# Designing an antibody Fv against a bacterial SH3 domain

The target is a bacterial SH3 domain from Anaerostipes hadrus: MKATVCNCEKLCVRANPSKDSNVLTIIDVDTVLECELGESTDWCSITKINGIPAIGYCMSRYLKTDESNNRKEVKHG

The starting Fv, numbered sequentially along each chain: VH: EVQLQQSGPELVQPGASVKISCKTSGYTFTKFTMHWVKQSHGKSLEWIGGILVGIDEPSYKQSFKDKATLTVDKSSSTAYMELNSLTSEDSAVYYCATGWHDYWGQGTLVTVSA VL: DILLTQSPAILSVSPGERVSFSCRASQSVSILLHWFQQRINGSPRLLIEYINKLQSGIPSRFSGSGSGTDFTLTINSVESEDIADYYCQQHDEDSSTFGSGTKLEIK

The predicted pose of the binder on its target:
Amino acid sequence: MKATVCNCEKLCVRANPSKDSNVLTIIDVDTVLECELGESTDWCSITKINGIPAIGYCMSRYLKTDESNNRKEVKHG
Amino acid sequence: EVQLQQSGPELVQPGASVKISCKTSGYTFTKFTMHWVKQSHGKSLEWIGGILVGIDEPSYKQSFKDKATLTVDKSSSTAYMELNSLTSEDSAVYYCATGWHDYWGQGTLVTVSA
Amino acid sequence: DILLTQSPAILSVSPGERVSFSCRASQSVSILLHWFQQRINGSPRLLIEYINKLQSGIPSRFSGSGSGTDFTLTINSVESEDIADYYCQQHDEDSSTFGSGTKLEIK
């Protein structure tokens, strides 16, 4: 799915879905990504950055998506 | 030009609350995180917390979770920090700073005196 | 929590001398380490981001180096305008930690 970096000036692209993992690169606000949600809703797996194939993970809270509705946040009681 | 203009100095009594404002201009307020930093006289900088302005989601250093409340008013591009139950240990200069601290406000002196 | 320890607390040097500021982290950090200058009565000013990336408008006499847990800010030839406190800072996406600070004095 497509996503856009928001809520921060710059965003880390990390090697693993963890704040303890190495930062591979830093991307700016408004950067367009393609990404896939994992089991955790906290991290997205990156497949493209500005249309160019890429690998890494970004925190979902800094991404605005066309498909980001409450589907992942709706927890059965 | 990016500017962060903080409210003026506060002289308050112990037990009171104070609300500091940080009015922003020169950038899109809702796209950036706003951070708040405490500096006691002659001491180092201490991060208090940050707020994701676009989704109105604050996070705090554990030691400040019961002391500070971060809010925003998107319509006026203004961030706020409220400090409650003030003691002399809360006397400090408080800064707002955007992004990863690229731009800083001028600081707000809070003095708590009996 | 990550602790950043800066040493020494005070550096006293003569104009034109080379000076180095040490910042030691309690655990390994990636590239998210930055240096700030704070002159008396001023707000902090970003000097160096991501260990060694000099900010626009900062004189080339400033440089940064290090990796893992040990980081250094260097002023190659100190000038009187460099009198200030210097802080290292590390962060993740949500939180931040500042070092204890080093005061630079000019003899």

Every structure and binding outcome here is computed, not measured.

## VH Lys31His/Thr33Leu/Glu57Tyr and VL Glu49Gln

Together, these swaps are predicted to be very harmful. In the starting design, our first baseline, VH Lys31, VH Glu57 and VL Glu49 form salt bridges with target Asp30, Arg61 and Lys10, respectively, while VH Thr33 only grazes the surface. The variant has no reliable pose. Losing those charge pairs is a plausible cause, but no single swap can be blamed.

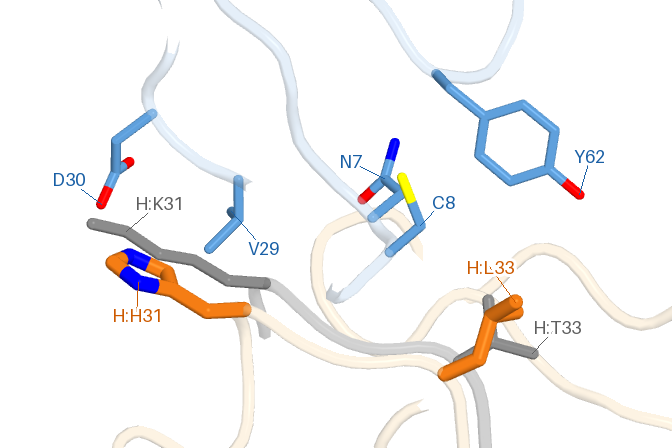
VH Lys31His/Thr33Leu, overlaid on the earlier pose near target Asn7, Cys8, Val29, Asp30 and Tyr62, with old side chains gray, new ones orange and target residues blue. Only one of the repeated predictions is pictured each time, with dashes for its possible hydrogen bonds; only those that persist from model to model count as bonds in the text.

## VL Asp92Trp

This variant is predicted to bind more weakly. Asp92, in CDR-L3, rests against target Lys19 and pairs with its charge. Tryptophan is bulky and neutral, so it cannot replace that salt bridge, which may be why the model finds no convincing placement.

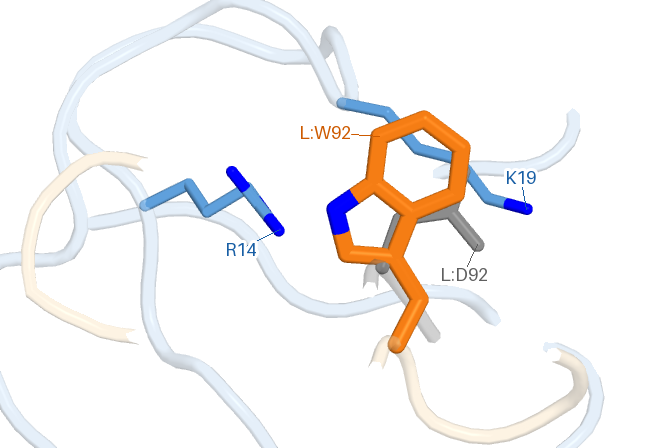
VL Asp92Trp with target Arg14 and Lys19.

## VH Gly54Gln

Predicted binding is essentially unchanged. Gly54, in CDR-H2, brushes target Asn7, and glutamine adds only a faint touch on Lys64. There seems to be room here but little to grip, and the baseline keeps glycine.

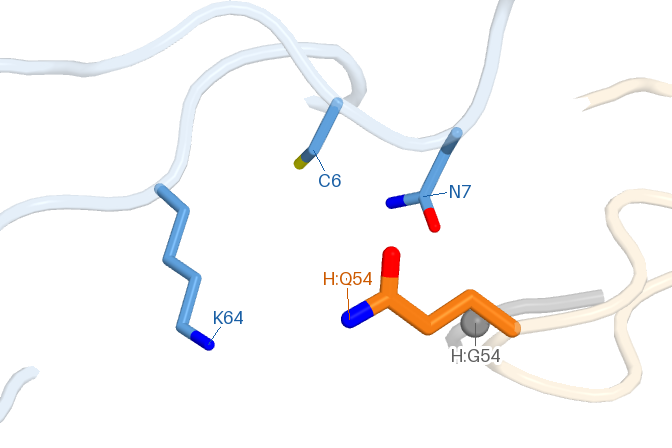
VH Gly54Gln with target Cys6, Asn7 and Lys64.

## VL Ser30Tyr

The predicted effect is positive. In CDR-L1, serine touches target Val23 and hydrogen-bonds to its backbone. Tyrosine instead lies along Asp20, Ser21 and Asn22, bonding to the backbone of Asp20 and Ser21. A broad ring with a polar tip seems well suited to this target loop.

Elsewhere, VL Glu93 trades its contacts with target Arg14 and Met59 for Leu11 and the Cys12 backbone. This variant becomes the baseline.

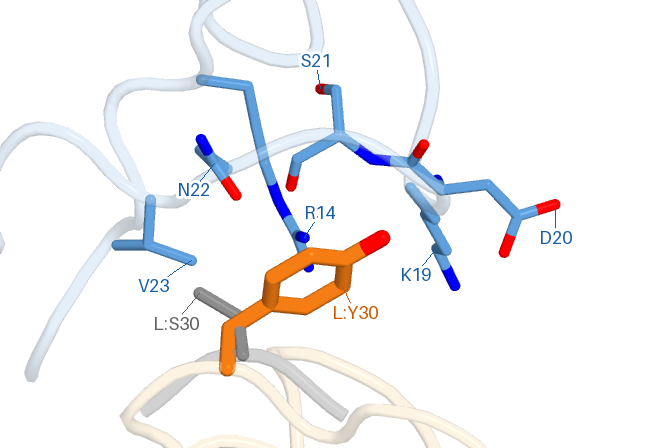
VL Ser30Tyr with target Arg14 and the Lys19 to Val23 loop.

## VL Tyr30Arg

Predicted binding is sharply reduced. Arginine hydrogen-bonds to target Asn22 and the Asp20 backbone, but the ring's packing along the loop disappears, and neighboring VL Ile31 loses target Val23. Hydrogen bonds alone apparently cannot make up for that surface contact.

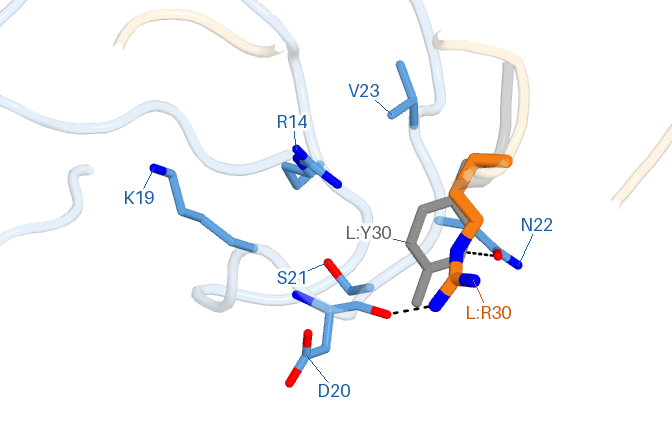
VL Tyr30Arg with target Arg14 and the Lys19 to Val23 loop.

## VH Gly99Lys

This CDR-H3 swap is predicted to be harmless, with no real gain. Lysine could in principle pair with target Glu9, but here it only skims that residue, as glycine does. The baseline stands.

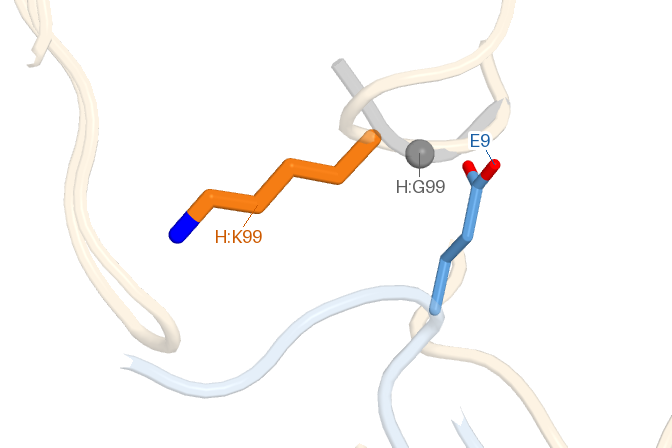
VH Gly99Lys with target Glu9.

## VH Lys31Arg

The variant is predicted to bind about as tightly as the baseline. Both residues give CDR-H1 a salt bridge with target Asp30 and a backbone hydrogen bond with Cys8. Either positive side chain appears to serve, and lysine stays.

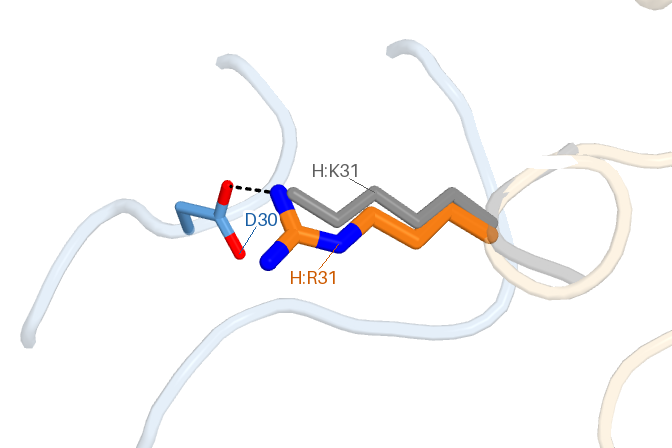
VH Lys31Arg with target Asp30.

## VH Thr33Phe/Ser59Asp and VL Tyr50Phe/Asp92Glu

The combined predicted effect is negative. VH Asp59 gains a salt bridge with target Arg61, and VL Glu92 pairs with Arg14 as well as Lys19. VL Phe50 keeps tyrosine's packing against target Lys10 and Ile26, while VH Phe33 remains peripheral. These contacts do not explain the decline, but they show that extra salt bridges are no guarantee of a better prediction.

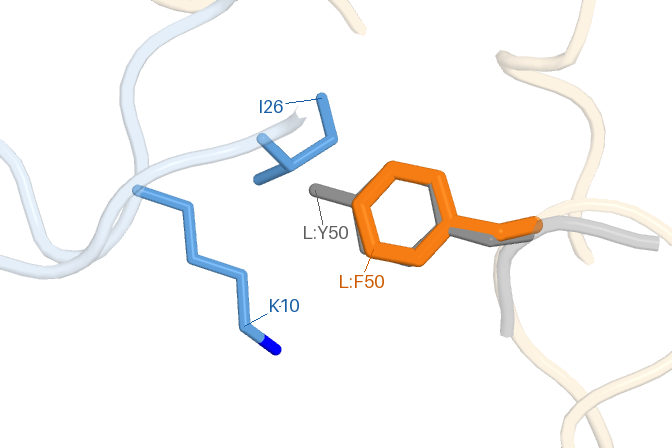
VL Tyr50Phe with target Lys10 and Ile26.

## VL Tyr30Lys

Lysine here is predicted to bind far more weakly. It touches only target Asn22, giving up tyrosine's packing and hydrogen bonds at Asp20 and Ser21. The Fv shifts, and VL Tyr50 and Glu93 also lose contacts. As with arginine, a flexible positive chain seems a poor substitute for the ring.

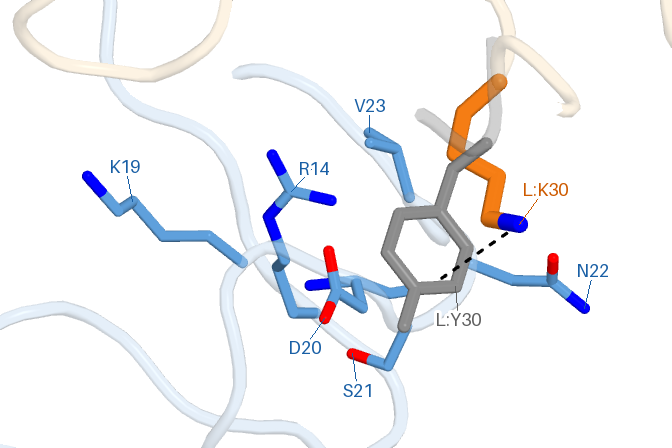
VL Tyr30Lys with target Arg14 and the Lys19 to Val23 loop.

## VL Tyr50Asp

This swap is predicted to be harmful. Tyr50, in CDR-L2, leans on target Lys10 and Ile26, whereas the short, charged aspartate holds no lasting contact. The pose changes, sliding VL Tyr30 off target Asp20 and Ser21 toward Val23, Leu24 and Thr25. The ring at 50 may therefore help position the light chain.

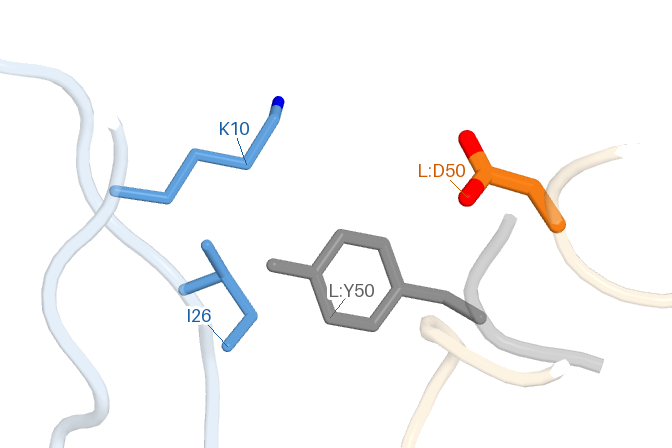
VL Tyr50Asp with target Lys10 and Ile26.

## VL Tyr30Leu

The predicted effect is strongly negative. Leucine leaves the polar stretch from target Asp20 to Asn22 and settles against Val23, Thr25 and Ile26, with none of tyrosine's hydrogen bonds. VL Ile31 and Leu32 both lose target Val23. Hydrophobic bulk alone does not seem to be enough at this position.

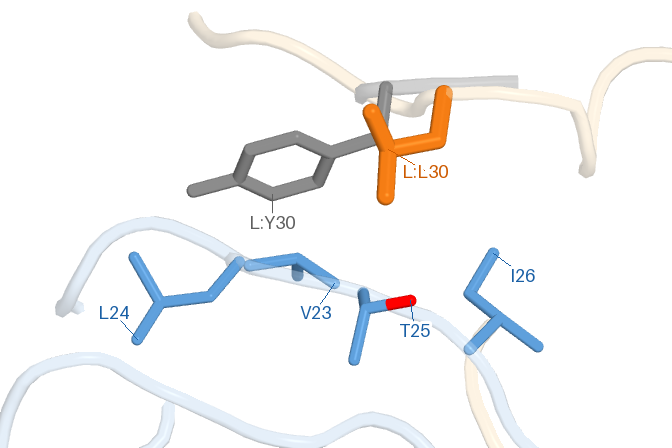
VL Tyr30Leu with target Val23, Leu24, Thr25 and Ile26, the old binder overlaid on the new pose.

## VH Thr33Asp

Predicted binding is improved. The local contacts do not say why: threonine and aspartate both sit at the fringe of target Asn7 and Glu9, with aspartate also grazing Cys8.

The effect may be indirect. VH Phe32 picks up target Val29, and VL Glu93 regains Arg14 and Met59 while losing its Leu11 and Tyr62 packing and its bond to the Cys12 backbone. Asp33 joins Tyr30 in the new baseline.

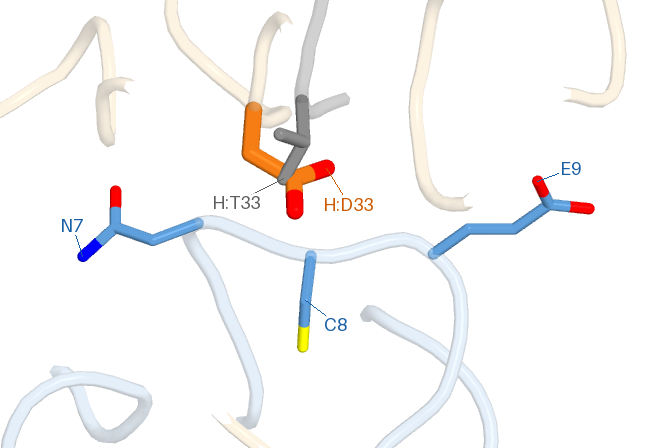
VH Thr33Asp with target Asn7, Cys8 and Glu9.

## VH Gly99Lys/Trp100Asn/His101Phe and VL Glu93Met

This variant is predicted to bind more tightly. In the baseline, none of the three CDR-H3 residues holds the target steadily. Now VH Lys99 forms a salt bridge with target Glu9 and VH Asn100 fits against Glu9 and Lys10, while VH Phe101 makes no persistent contact.

VL Glu93 touches target Cys12 and Met59 and pairs with Arg14. Methionine gives up the charge but nestles among Cys8, Lys10, Leu11, Cys12, Met59 and Tyr62, a largely nonpolar patch that should suit it. VL Asp92 takes over Arg14, losing its salt bridge with Lys19.

Gly99Lys alone made no difference earlier, so its pairing may depend on the other changes. The credit cannot be divided, and all four swaps enter the baseline.

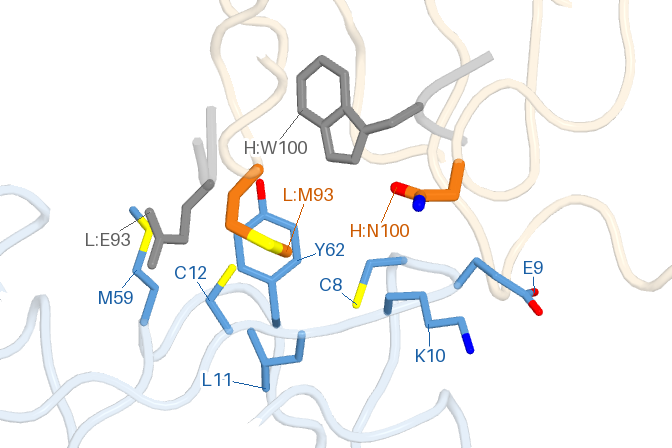
VL Glu93Met and VH Trp100Asn with target Cys8 to Cys12, Met59 and Tyr62.

## VH Lys31Val/Gly54Arg/Ile55Trp and VL Asp92Glu

Predicted binding is greatly reduced. VH Val31 keeps the backbone bonds to target Asn7 and Cys8 but cannot pair with Asp30. VH Arg54 and Trp55 turn glancing contacts into hydrogen bonds and packing around target Arg61, Ser68 and Asn69, though Arg54 also brings its positive charge close to Lys64. VL Glu92 retains target Arg14 but drops the backbone bond to Lys19, and VH Asn100 loses Glu9 and Lys10.

The new contacts at the edge apparently fail to offset these costs, although no swap is tested alone.

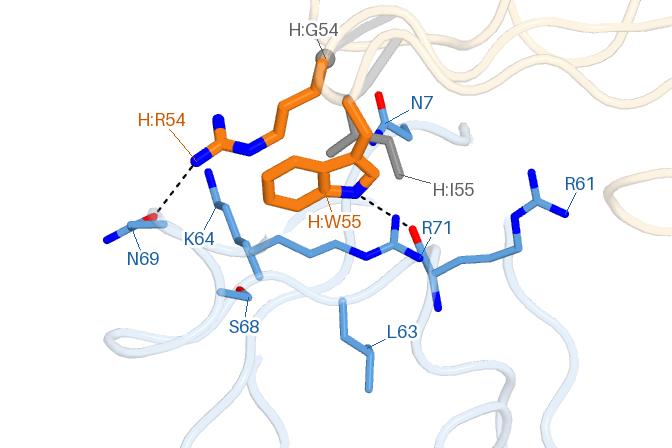
VH Gly54Arg/Ile55Trp with target Asn7, Arg61, Lys64, Ser68 and Asn69.

## VH Ser59Arg

The predicted effect is neutral. Serine only just reaches target Arg61, and arginine places a like charge beside it. The expected repulsion seems to cost little, perhaps because a long side chain at the rim can bend away. Serine is retained.

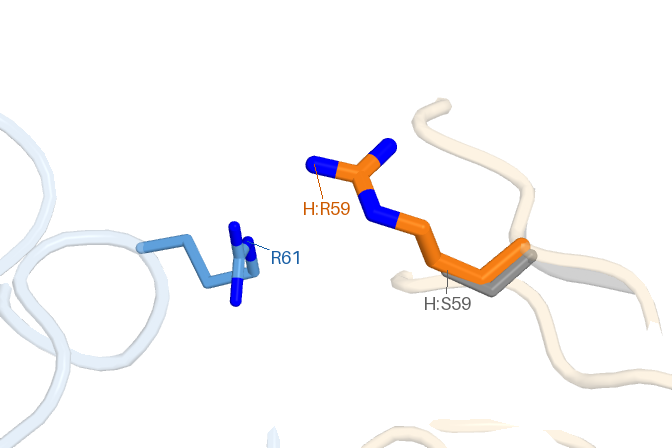
VH Ser59Arg with target Arg61.

## VL Tyr30Trp

Predicted binding is about the same. Tryptophan covers target Asp20 to Asn22 as tyrosine does, extends to Arg14, Lys19 and Val23, and hydrogen-bonds to Asn22 instead of the Ser21 backbone. Both residues combine a flat ring with a hydrogen-bond donor, which may be what matters. The baseline keeps tyrosine.

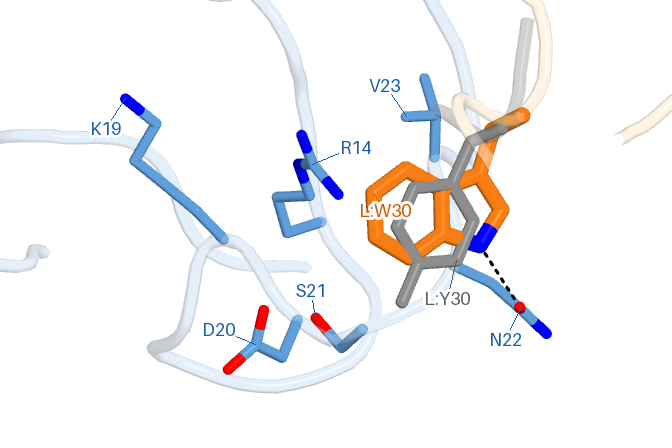
VL Tyr30Trp with target Arg14 and the Lys19 to Val23 loop.

## VH Glu57Gln

Removing this CDR-H2 charge is predicted to be harmless. Glutamate lies against target Arg61 and forms a salt bridge, while glutamine makes only slight contact. The pair looks dispensable, possibly because VL Asp94 also engages Arg61 in the baseline. With no gain, glutamate stays.

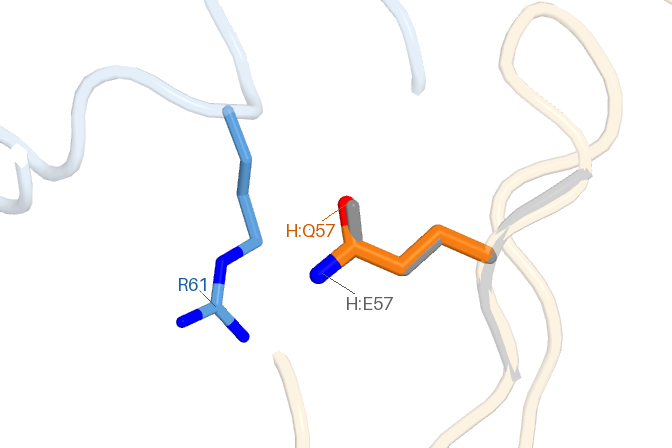
VH Glu57Gln with target Arg61.

## The final design

The best design carries VH Thr33Asp/Gly99Lys/Trp100Asn/His101Phe and VL Ser30Tyr/Glu93Met. It is predicted to bind much more tightly than the start, with a confidently modelled interface.

Its sequences are: VH: EVQLQQSGPELVQPGASVKISCKTSGYTFTKFDMHWVKQSHGKSLEWIGGILVGIDEPSYKQSFKDKATLTVDKSSSTAYMELNSLTSEDSAVYYCATKNFDYWGQGTLVTVSA VL: DILLTQSPAILSVSPGERVSFSCRASQSVYILLHWFQQRINGSPRLLIEYINKLQSGIPSRFSGSGSGTDFTLTINSVESEDIADYYCQQHDMDSSTFGSGTKLEIK

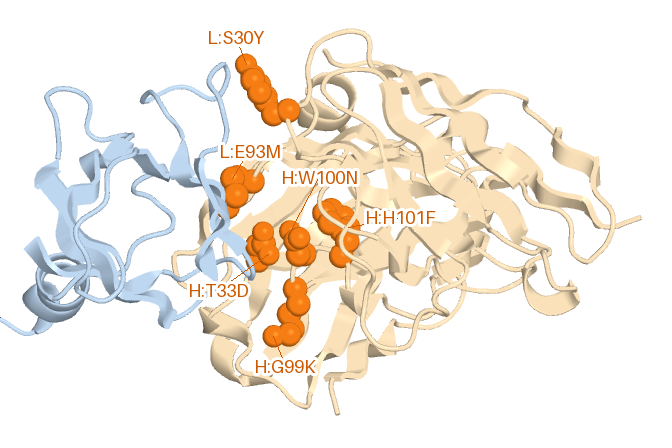
The final complex, with the target pale blue, the binder pale orange and side chains that differ from the start as orange spheres.

## What this target wants from a binder

The predictions most clearly favor an aromatic side chain that can hydrogen-bond at VL 30, with tyrosine or tryptophan covering target Asp20 to Asn22. They also favor a ring at VL 50 against target Ile26. VL Ile31, VL Leu32, VH Phe32 and VH Leu52 supply further packing, though they were never varied.

Around that packing, the favored designs match the target's charges: lysine or arginine at VH 31 for Asp30, and aspartates at VL 92 and the untested VL 94 for Arg14, Lys19 and Arg61. VL Met93 on the patch around target Cys12, with VH Lys99 and Asn100 by Glu9, is supported only as a group that includes VH Phe101. Aspartate is favored at VH 33 for unclear reasons, while VH 54, 57 and 59 each tolerate a single swap without gain.

The predictions argue against arginine, lysine or leucine at VL 30, aspartate at VL 50 and tryptophan at VL 92. They also suggest caution about removing several salt bridges at once, or adding contacts at the rim while giving up established ones.